Substitutions in a minibinder against CsgG

The site on CsgG, a bacterial curli production assembly/transport component, posed a mixed chemical problem. A binder had to satisfy the backbone hydrogen bonds of a strand edge, cover nonpolar side chains nearby, and accommodate a glycine-rich loop and charges of both signs. All structures and binding outcomes described here were computed, and none was measured.

Target sequence: MYRRGFLLALMFAVAGCGTTQMSVTGTGPVQTVSRLAIAPGSGVFGDALAVELFNSGLTIIDANQATTLVGRAGLSDFEITSTAGYSALQQSGIDAVLTVRSVDAEDGTPESASIRVNSTADGSVLAGVTWQNGWGGQRGSIADRTMRKNLSDATRDIAAEIMTRIKAP

Starting binder sequence: MIIYKYETDKGSYVILTREEKEGEVVYSVIFKQVFDPDNPFYVRLENYAFDTLEEAEKQVEKLKKEIQ

The predicted pose of the binder on its target:
Amino acid sequence: MYRRGFLLALMFAVAGCGTTQMSVTGTGPVQTVSRLAIAPGSGVFGDALAVELFNSGLTIIDANQATTLVGRAGLSDFEITSTAGYSALQQSGIDAVLTVRSVDAEDGTPESASIRVNSTADGSVLAGVTWQNGWGGQRGSIADRTMRKNLSDATRDIAAEIMTRIKAP
Amino acid sequence: MIIYKYETDKGSYVILTREEKEGEVVYSVIFKQVFDPDNPFYVRLENYAFDTLEEAEKQVEKLKKEIQ
């Protein structure tokens, strides 16, 4: 019992307690994000991630609504992530913008994704995540079928990481 | 079940697990890399699954090098 279980417990305690506190003392922005817009082009992955962020307590402004809001300021949809776009969204009460780029495998499961959350106040990055599904082994094996994350699992993991970087209302 | 874990001061980690699924053993490698926890910060998440321990251990060694 000492060989594996005890060593794992000791390593867990030491690693969890002392060294991760450095990230807590950092100067990175701590911003409450209540209303978050989805940038156009974020696709089905971005929509699924937005559902997980909604479940975490955020109000979600979809890409069509965001486009309408910046259009009132005379901006096009691809200007949403510009300085002027952030300013227009902030004036409409939106705190941050979610941008997602993703690649799907041929079977439609997600293969990789790149995610950013930018503050509308100054355009700064509040959270950045890259995510990748990997596997080793035969196609159709138990490992391939059961351990590759589907869209729901992938977006849930990413949302959890984002929520450690922002303050929900 | 976790059979190996390597974790850094920044909060990056590589975790090797062994599970039984549908009567077969599956090995997972769970990876998180924290580049700059203070400003700006990015997180890289990777999840791998393998049929054999040898394959999983090779991936663990590759990923450990990236976060050392």

The binder had 68 residues, so higher numbers always belong to the target; lower-numbered target residues are marked as such. In the starting model, binder strand 4 ran along the target strand, with V43, L45, N47 and A49 making backbone hydrogen bonds to the stretch from G128 to G136. Binder K21, E22, E24 and V26 covered a helical patch at I142, A143 and M147. Salt bridges joined E22 to R145 and K32 to E161, while D51 hydrogen-bonded to S141 and the Q138 backbone. Each variant was built from and compared with the reference, the best design up to that point.

1. Q33->E/N39->P greatly increased predicted affinity. Position 33, on strand 3, had no lasting target contact as either residue. In the following loop, N39 had also lacked one, whereas P39 grazed target G26 and G28. The binder repositioned and lost the backbone bond from A49 to G136. Proline may have stiffened the loop leading into strand 4, but the contacts did not explain so large a gain or separate the substitutions. Both entered the reference.

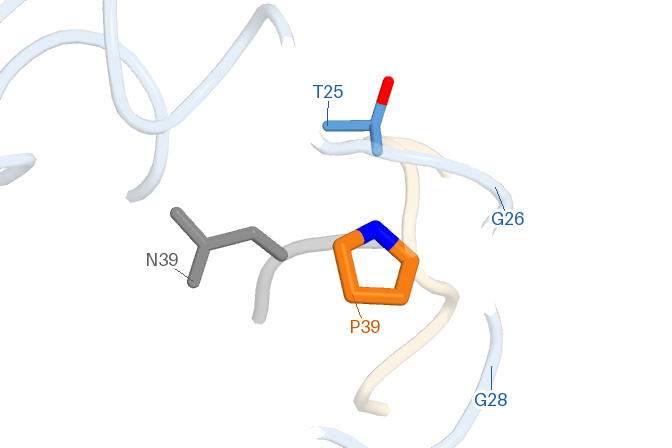
N39->P near target T25, G26 and G28, with the old binder laid onto the new pose, the old side chain gray, the new one orange and target residues blue. Dashes in these pictures mark polar contacts in a single prediction; the text goes by what most predictions agree on, which may be fewer bonds.

2. F35->Y/E55->D was disfavored by the calculation. Neither ring at position 35, on strand 3, engaged the target steadily. Shortening the acid in helix 1 removed a faint contact with G137, and V43 settled against V129 as the binder moved. These small changes offered no clear cause, and the reference stood.

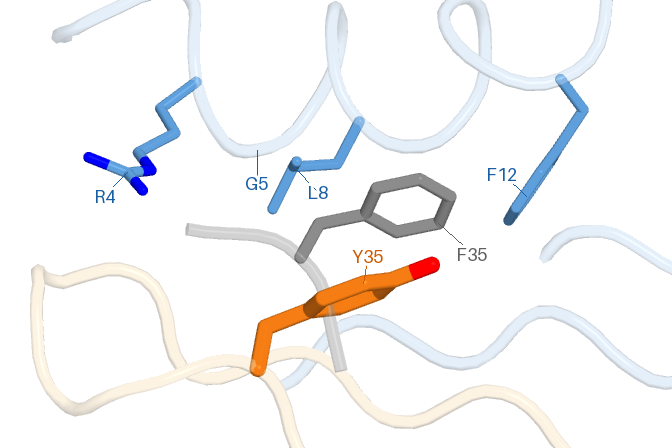
F35->Y with target R4, G5, L8 and F12.

3. With F35->Y/D38->H, predicted affinity decreased. This time Y35 rested against target A13, while loop position 38 had no steady partner before or after. In the altered placement, N47 lost a hydrogen bond to the M147 backbone, which may have outweighed the new ring contact. Neither substitution was kept.

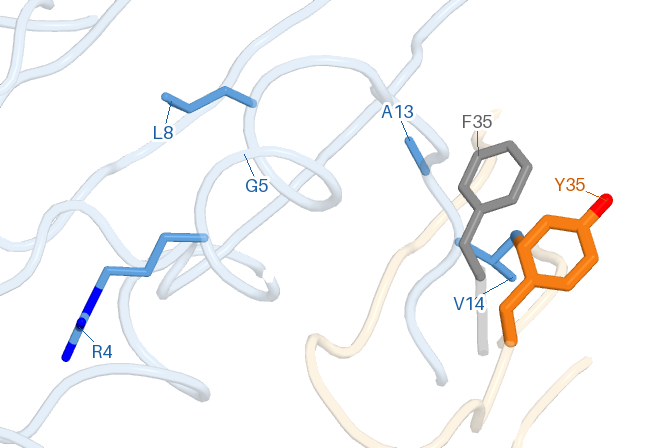
F35->Y with target R4, G5, L8, A13 and V14.

4. E24->L/V43->Q was predicted to be severely damaging. L24, on strand 3, lay against I142 as the glutamate had. Q43 kept the backbone bonds to G128 and T130 and the contact with E161, and added hydrogen bonds to E161 and T164. Those additions did not save the variant. Valine's preference for strands and its low cost of burial may have mattered more, as may the charge removed at position 24.

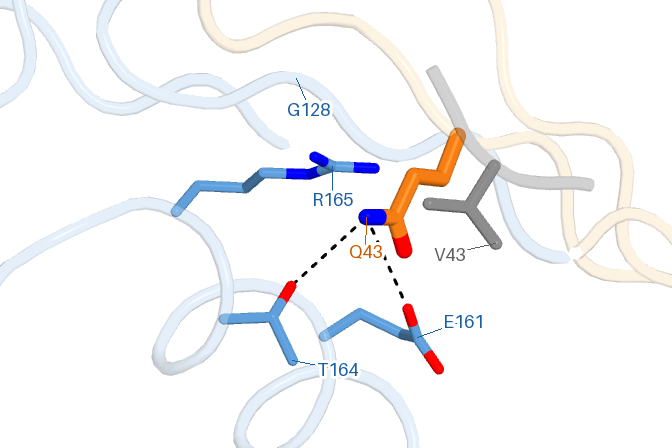
V43->Q among target G128, E161, T164 and R165.

5. P39->G/L45->Q caused a large decrease in predicted affinity. The variant could not be placed reliably, so its contacts were unknown. In the reference, L45 paired its backbone with T130 and Q132 and nestled among V129, W131, D157, I158 and E161. A polar amide probably suited that partly nonpolar pocket poorly, and glycine may also have loosened the loop. P39 and L45 stayed.

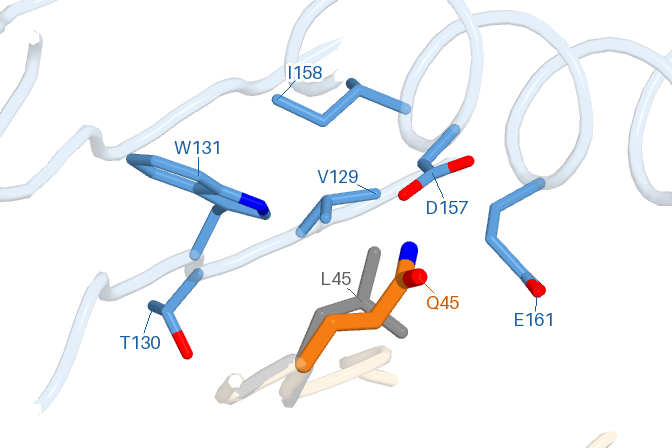
L45->Q, with the variant laid onto the earlier design's pose, among target V129, T130, W131, D157, I158 and E161.

6. F35->Y/D51->E was strongly disfavored by the calculation. Y35 found no steady partner. E51, in the loop after strand 4, still bonded to S141 but no longer to the Q138 backbone. A49 regained its bond to G136, but E19 and N47 lost contact with M147, and K21 with T146. The longer acid may have displaced the binder, although Y35 was present too. The reference was unchanged.

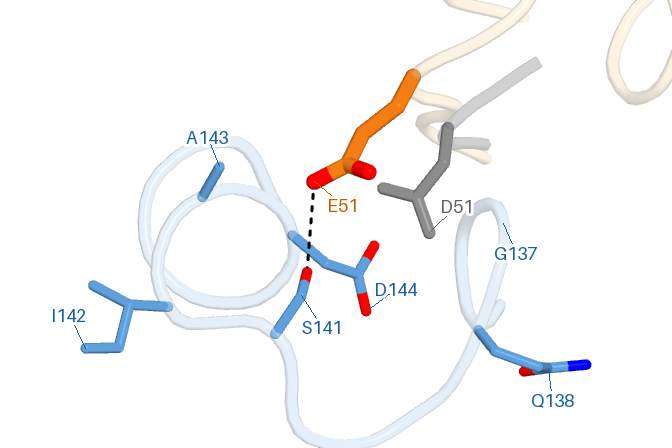
D51->E beside target G137, Q138, S141, I142, A143 and D144.

7. For E46->R/F50->V, predicted affinity decreased sharply. Both positions lay on strand 4. R46 only brushed Q132, as E46 had. F50 had lain against G136, whereas the smaller valine scarcely reached G136 and A143. Glycine leaves its backbone open to a flat ring, so losing that cover was a plausible cost, though the charge reversal could have contributed. The variant was dropped.

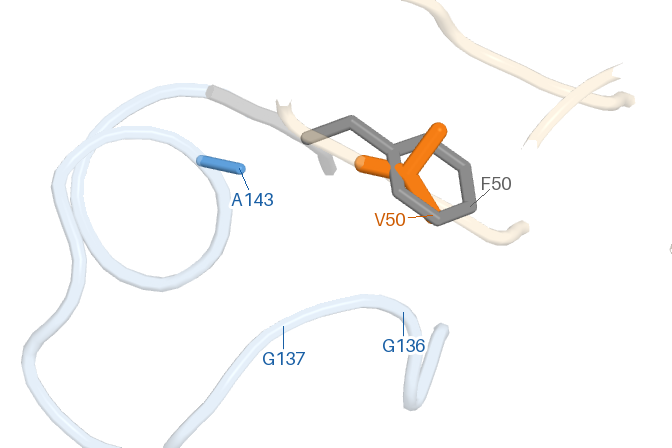
F50->V near target G136, G137 and A143.

8. K32->N/P39->H was predicted to be highly damaging. On strand 3, the salt bridge from K32 to E161 gave way to a hydrogen bond from a neutral amide. H39 lost proline's light contacts with target G26 and G28. The binder moved, bringing F41 to L126 and R165, and V43 to V129, but these gains apparently could not offset the lost charge pair, the freer loop, or both. The reference stood.

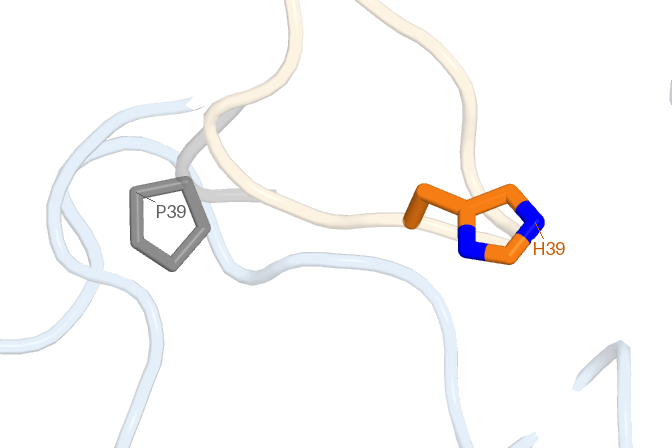
P39->H, with the old binder laid onto the new pose and no target residue close enough to draw.

9. K32->R/E46->I was favored by the calculation. R32 preserved the salt bridge to E161. I46 made fuller contact with Q132 than the glutamate had, and E22 came to lie against T146. Isoleucine may have supported the strand while offering Q132 a nonpolar surface, but its share could not be separated from arginine's. Both were carried forward.

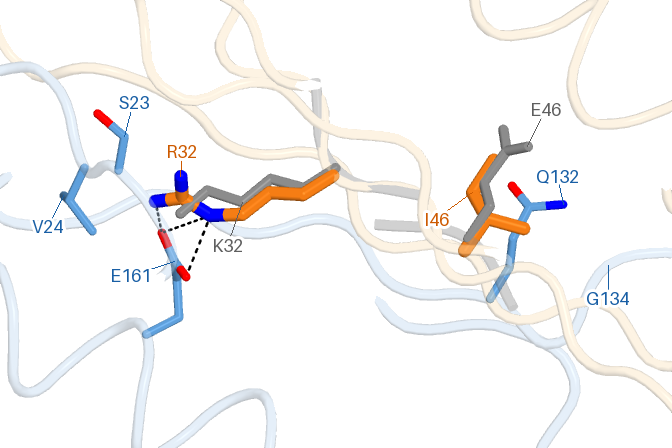
K32->R/E46->I, with the old binder laid onto the new pose, near target S23, V24, Q132, G134 and E161.

10. E22->D/Y42->D greatly decreased predicted affinity. From its loop, E22 had touched I142 and T146 and paired with R145; the shorter aspartate held none of these contacts. On strand 4, D42 only skimmed G128, which tyrosine had covered. E19 and N47 also lost their contacts with M147. Side-chain reach may have mattered at either site, and neither substitution was retained.

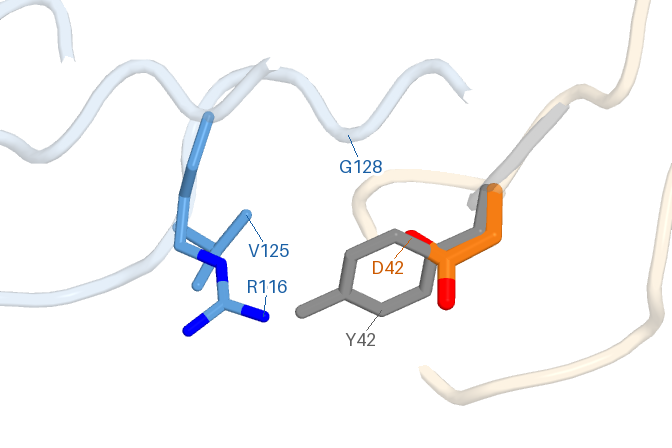
Y42->D near target R116, V125 and G128.

11. V26->F/I46->M was heavily disfavored by the calculation. On strand 3, F26 kept contact with I142 and A143 but exchanged M147 for T146, while M46 still lay against Q132. E19 and K21 also left M147, and K21 moved from T146 to I142, although D51 gained contacts with G137 and Q138. The bulky ring may have pushed this face of the binder off M147, with methionine's part unresolved. The variant was set aside.

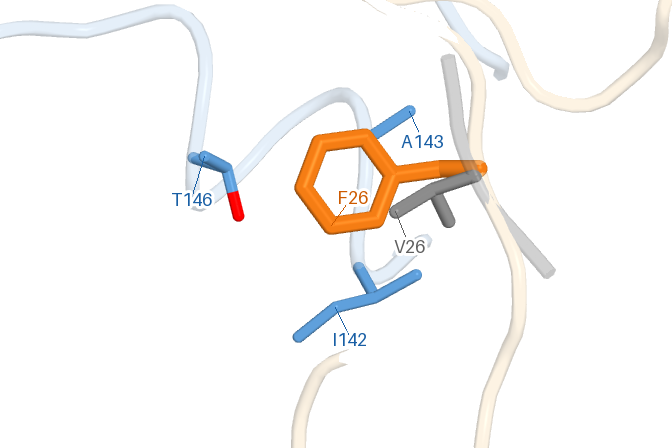
V26->F, with the old binder laid onto the new pose, beside target I142, A143 and T146.

12. E22->Q/I46->V was predicted to be damaging. Glutamine matched glutamate's length but lacked its charge, and the contacts with I142, T146 and R145 dwindled to a glancing touch of R145. Valine, a carbon smaller than isoleucine, no longer met Q132 steadily. Either loss could have explained the result, and E22 and I46 stayed.

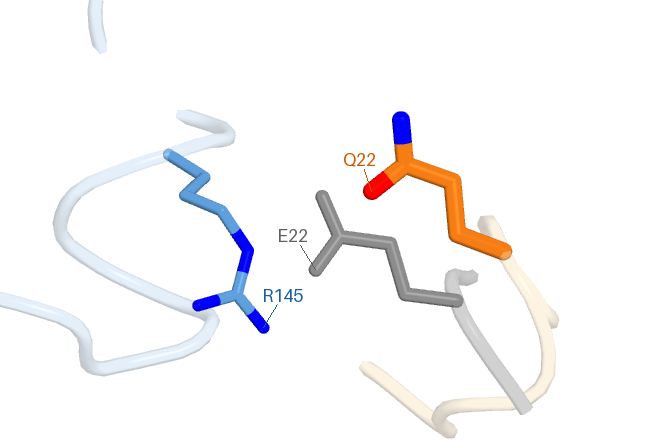
E22->Q near target R145, with the old binder laid onto the new pose.

13. With K5->M/I46->S, predicted affinity decreased steeply. Position 5, on strand 1, had no steady contact in either form. S46 still touched Q132 and added a hydrogen bond to its backbone. The binder resettled, gaining contacts with I142 and I158, while A49 replaced K21 against T146 and both E19 and K21 left M147. Serine's weaker strand preference may have contributed, but the local contacts did not explain the loss. The reference stood.

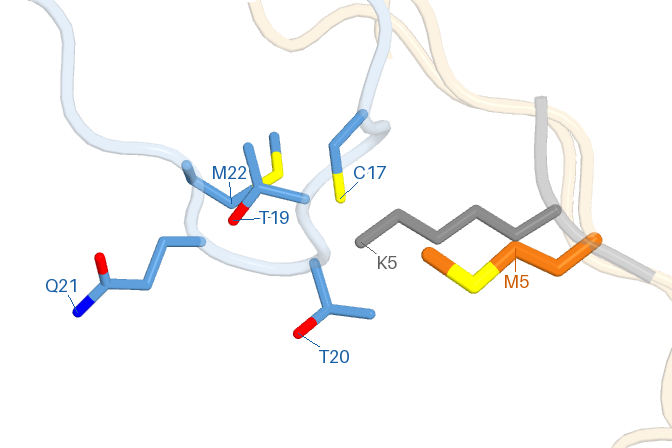
K5->M with target C17, T19, T20, Q21 and M22.

14. I30->K/D36->E increased predicted affinity. I30, on strand 3, had made no steady contact, whereas K30 formed a salt bridge with D157. Loop position 36 remained without a partner. As the binder adjusted, E24 paired with R145, K21 met I142 and A49 met T146, while E19 and K21 left M147 and E22 left T146. The new charge pairs were a likely source of the gain, though K30 was not tested alone. This variant became the reference.

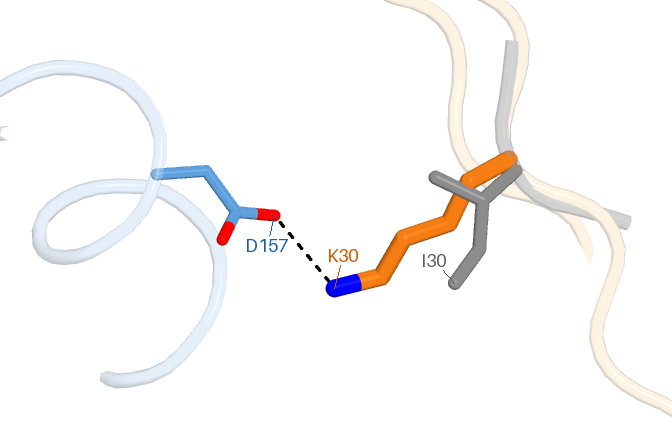
I30->K beside target D157.

15. R32->K/R44->K was disfavored by the calculation. K32 kept the salt bridge to E161 and avoided arginine's close approach to the like-charged R165. On strand 4, K44 brushed T130 and Q132 as R44 had. The cost may have been indirect: the bridge from E24 to R145 disappeared, as did the contacts of K21 with I142 and A49 with T146, despite new contacts by binder E22, V26 and P40. Both arginines were retained.

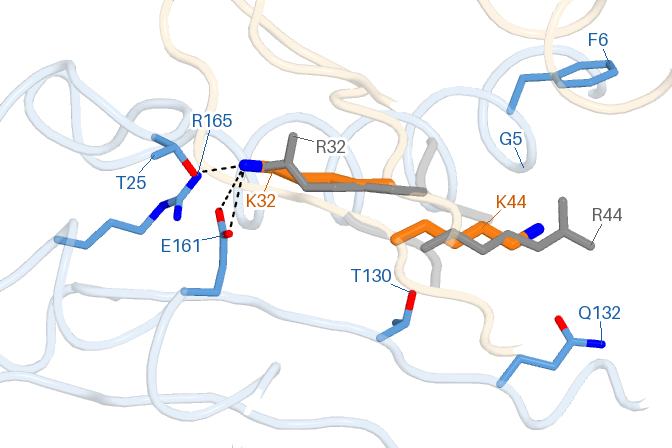
R32->K/R44->K with target G5, F6, T25, T130, Q132, E161 and R165.

16. E7->W/D9->W led to a decrease in predicted affinity. E7, on strand 1, had grazed target R4, and loop residue D9 had formed a salt bridge with target R3. Neither tryptophan found a steady partner, and E24 again lost R145 in a rearrangement resembling the previous one. The acids probably suited this basic segment better than large rings did. The reference was kept.

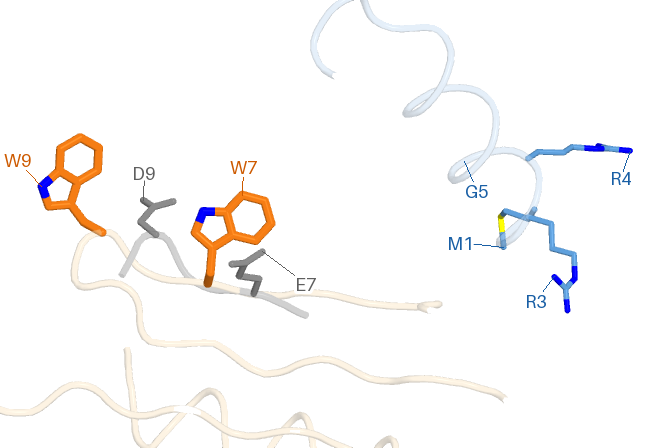
E7->W/D9->W with target M1, R3, R4 and G5.

17. E24->L/D51->N was predicted to be very damaging. L24 still touched I142 but could not pair with R145. N51 kept a hydrogen bond to the A143 backbone but lost those to Q138 and S141. Elsewhere, E22 left I142 and R145, K21 left I142, and K30 approached the like-charged K149. Removing both acids seemed to unsettle this whole region, and the variant was discarded.

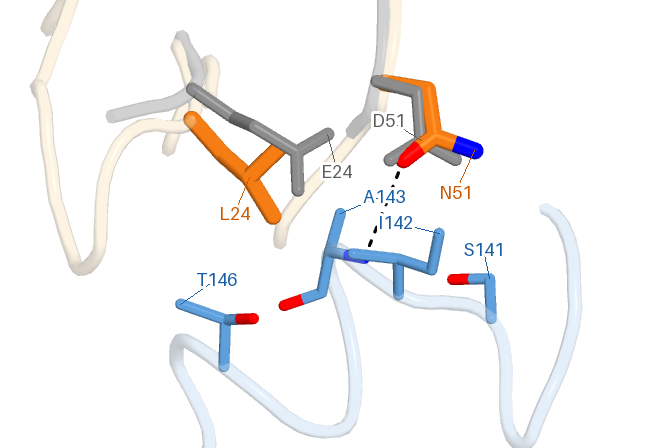
E24->L/D51->N, with the old binder laid onto the new pose, near target S141, I142, A143 and T146.

The best design overall was variant 14, carrying I30->K/K32->R/Q33->E/D36->E/N39->P/E46->I. The calculation strongly favored it over the start and modelled its interface with confidence.

Final binder sequence: MIIYKYETDKGSYVILTREEKEGEVVYSVKFREVFEPDPPFYVRLINYAFDTLEEAEKQVEKLKKEIQ

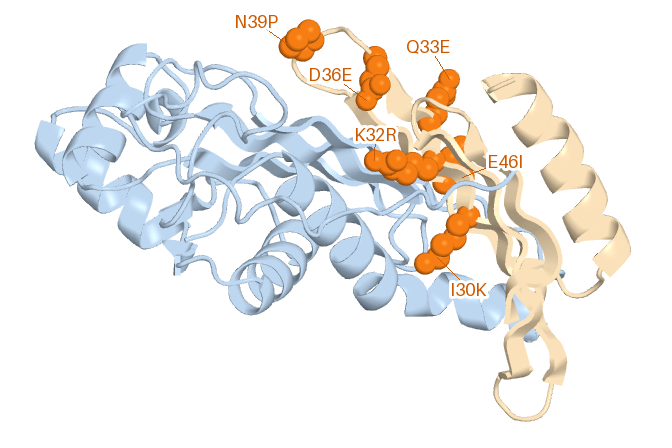
The whole final complex, with the target pale blue, the binder pale orange and the side chains that differ from the start as orange spheres.

The predictions favored a binder that paired strand 4 with the target through the backbones of V43, L45, N47 and A49. Because substitutions came in pairs, the preferences at single positions remained inferences. Along that strand they pointed to nonpolar or aromatic side chains: valine at 43, leucine at 45 against V129, W131 and I158, isoleucine at 46 against Q132, and rings at 42 and 50. A small side chain at 26 and proline at 39 accompanied the favored designs.

Around this core, the predictions favored complementary charges of suitable length: K30 for D157, R32 for E161, E22 and E24 for R145, D9 for target R3, and aspartate at 51 for S141 and the nearby backbone. They disfavored variants that put polar residues at 43, 45 or 46, added bulk at 26, shrank the rings, or neutralized or resized the interface acids, even when new hydrogen bonds appeared.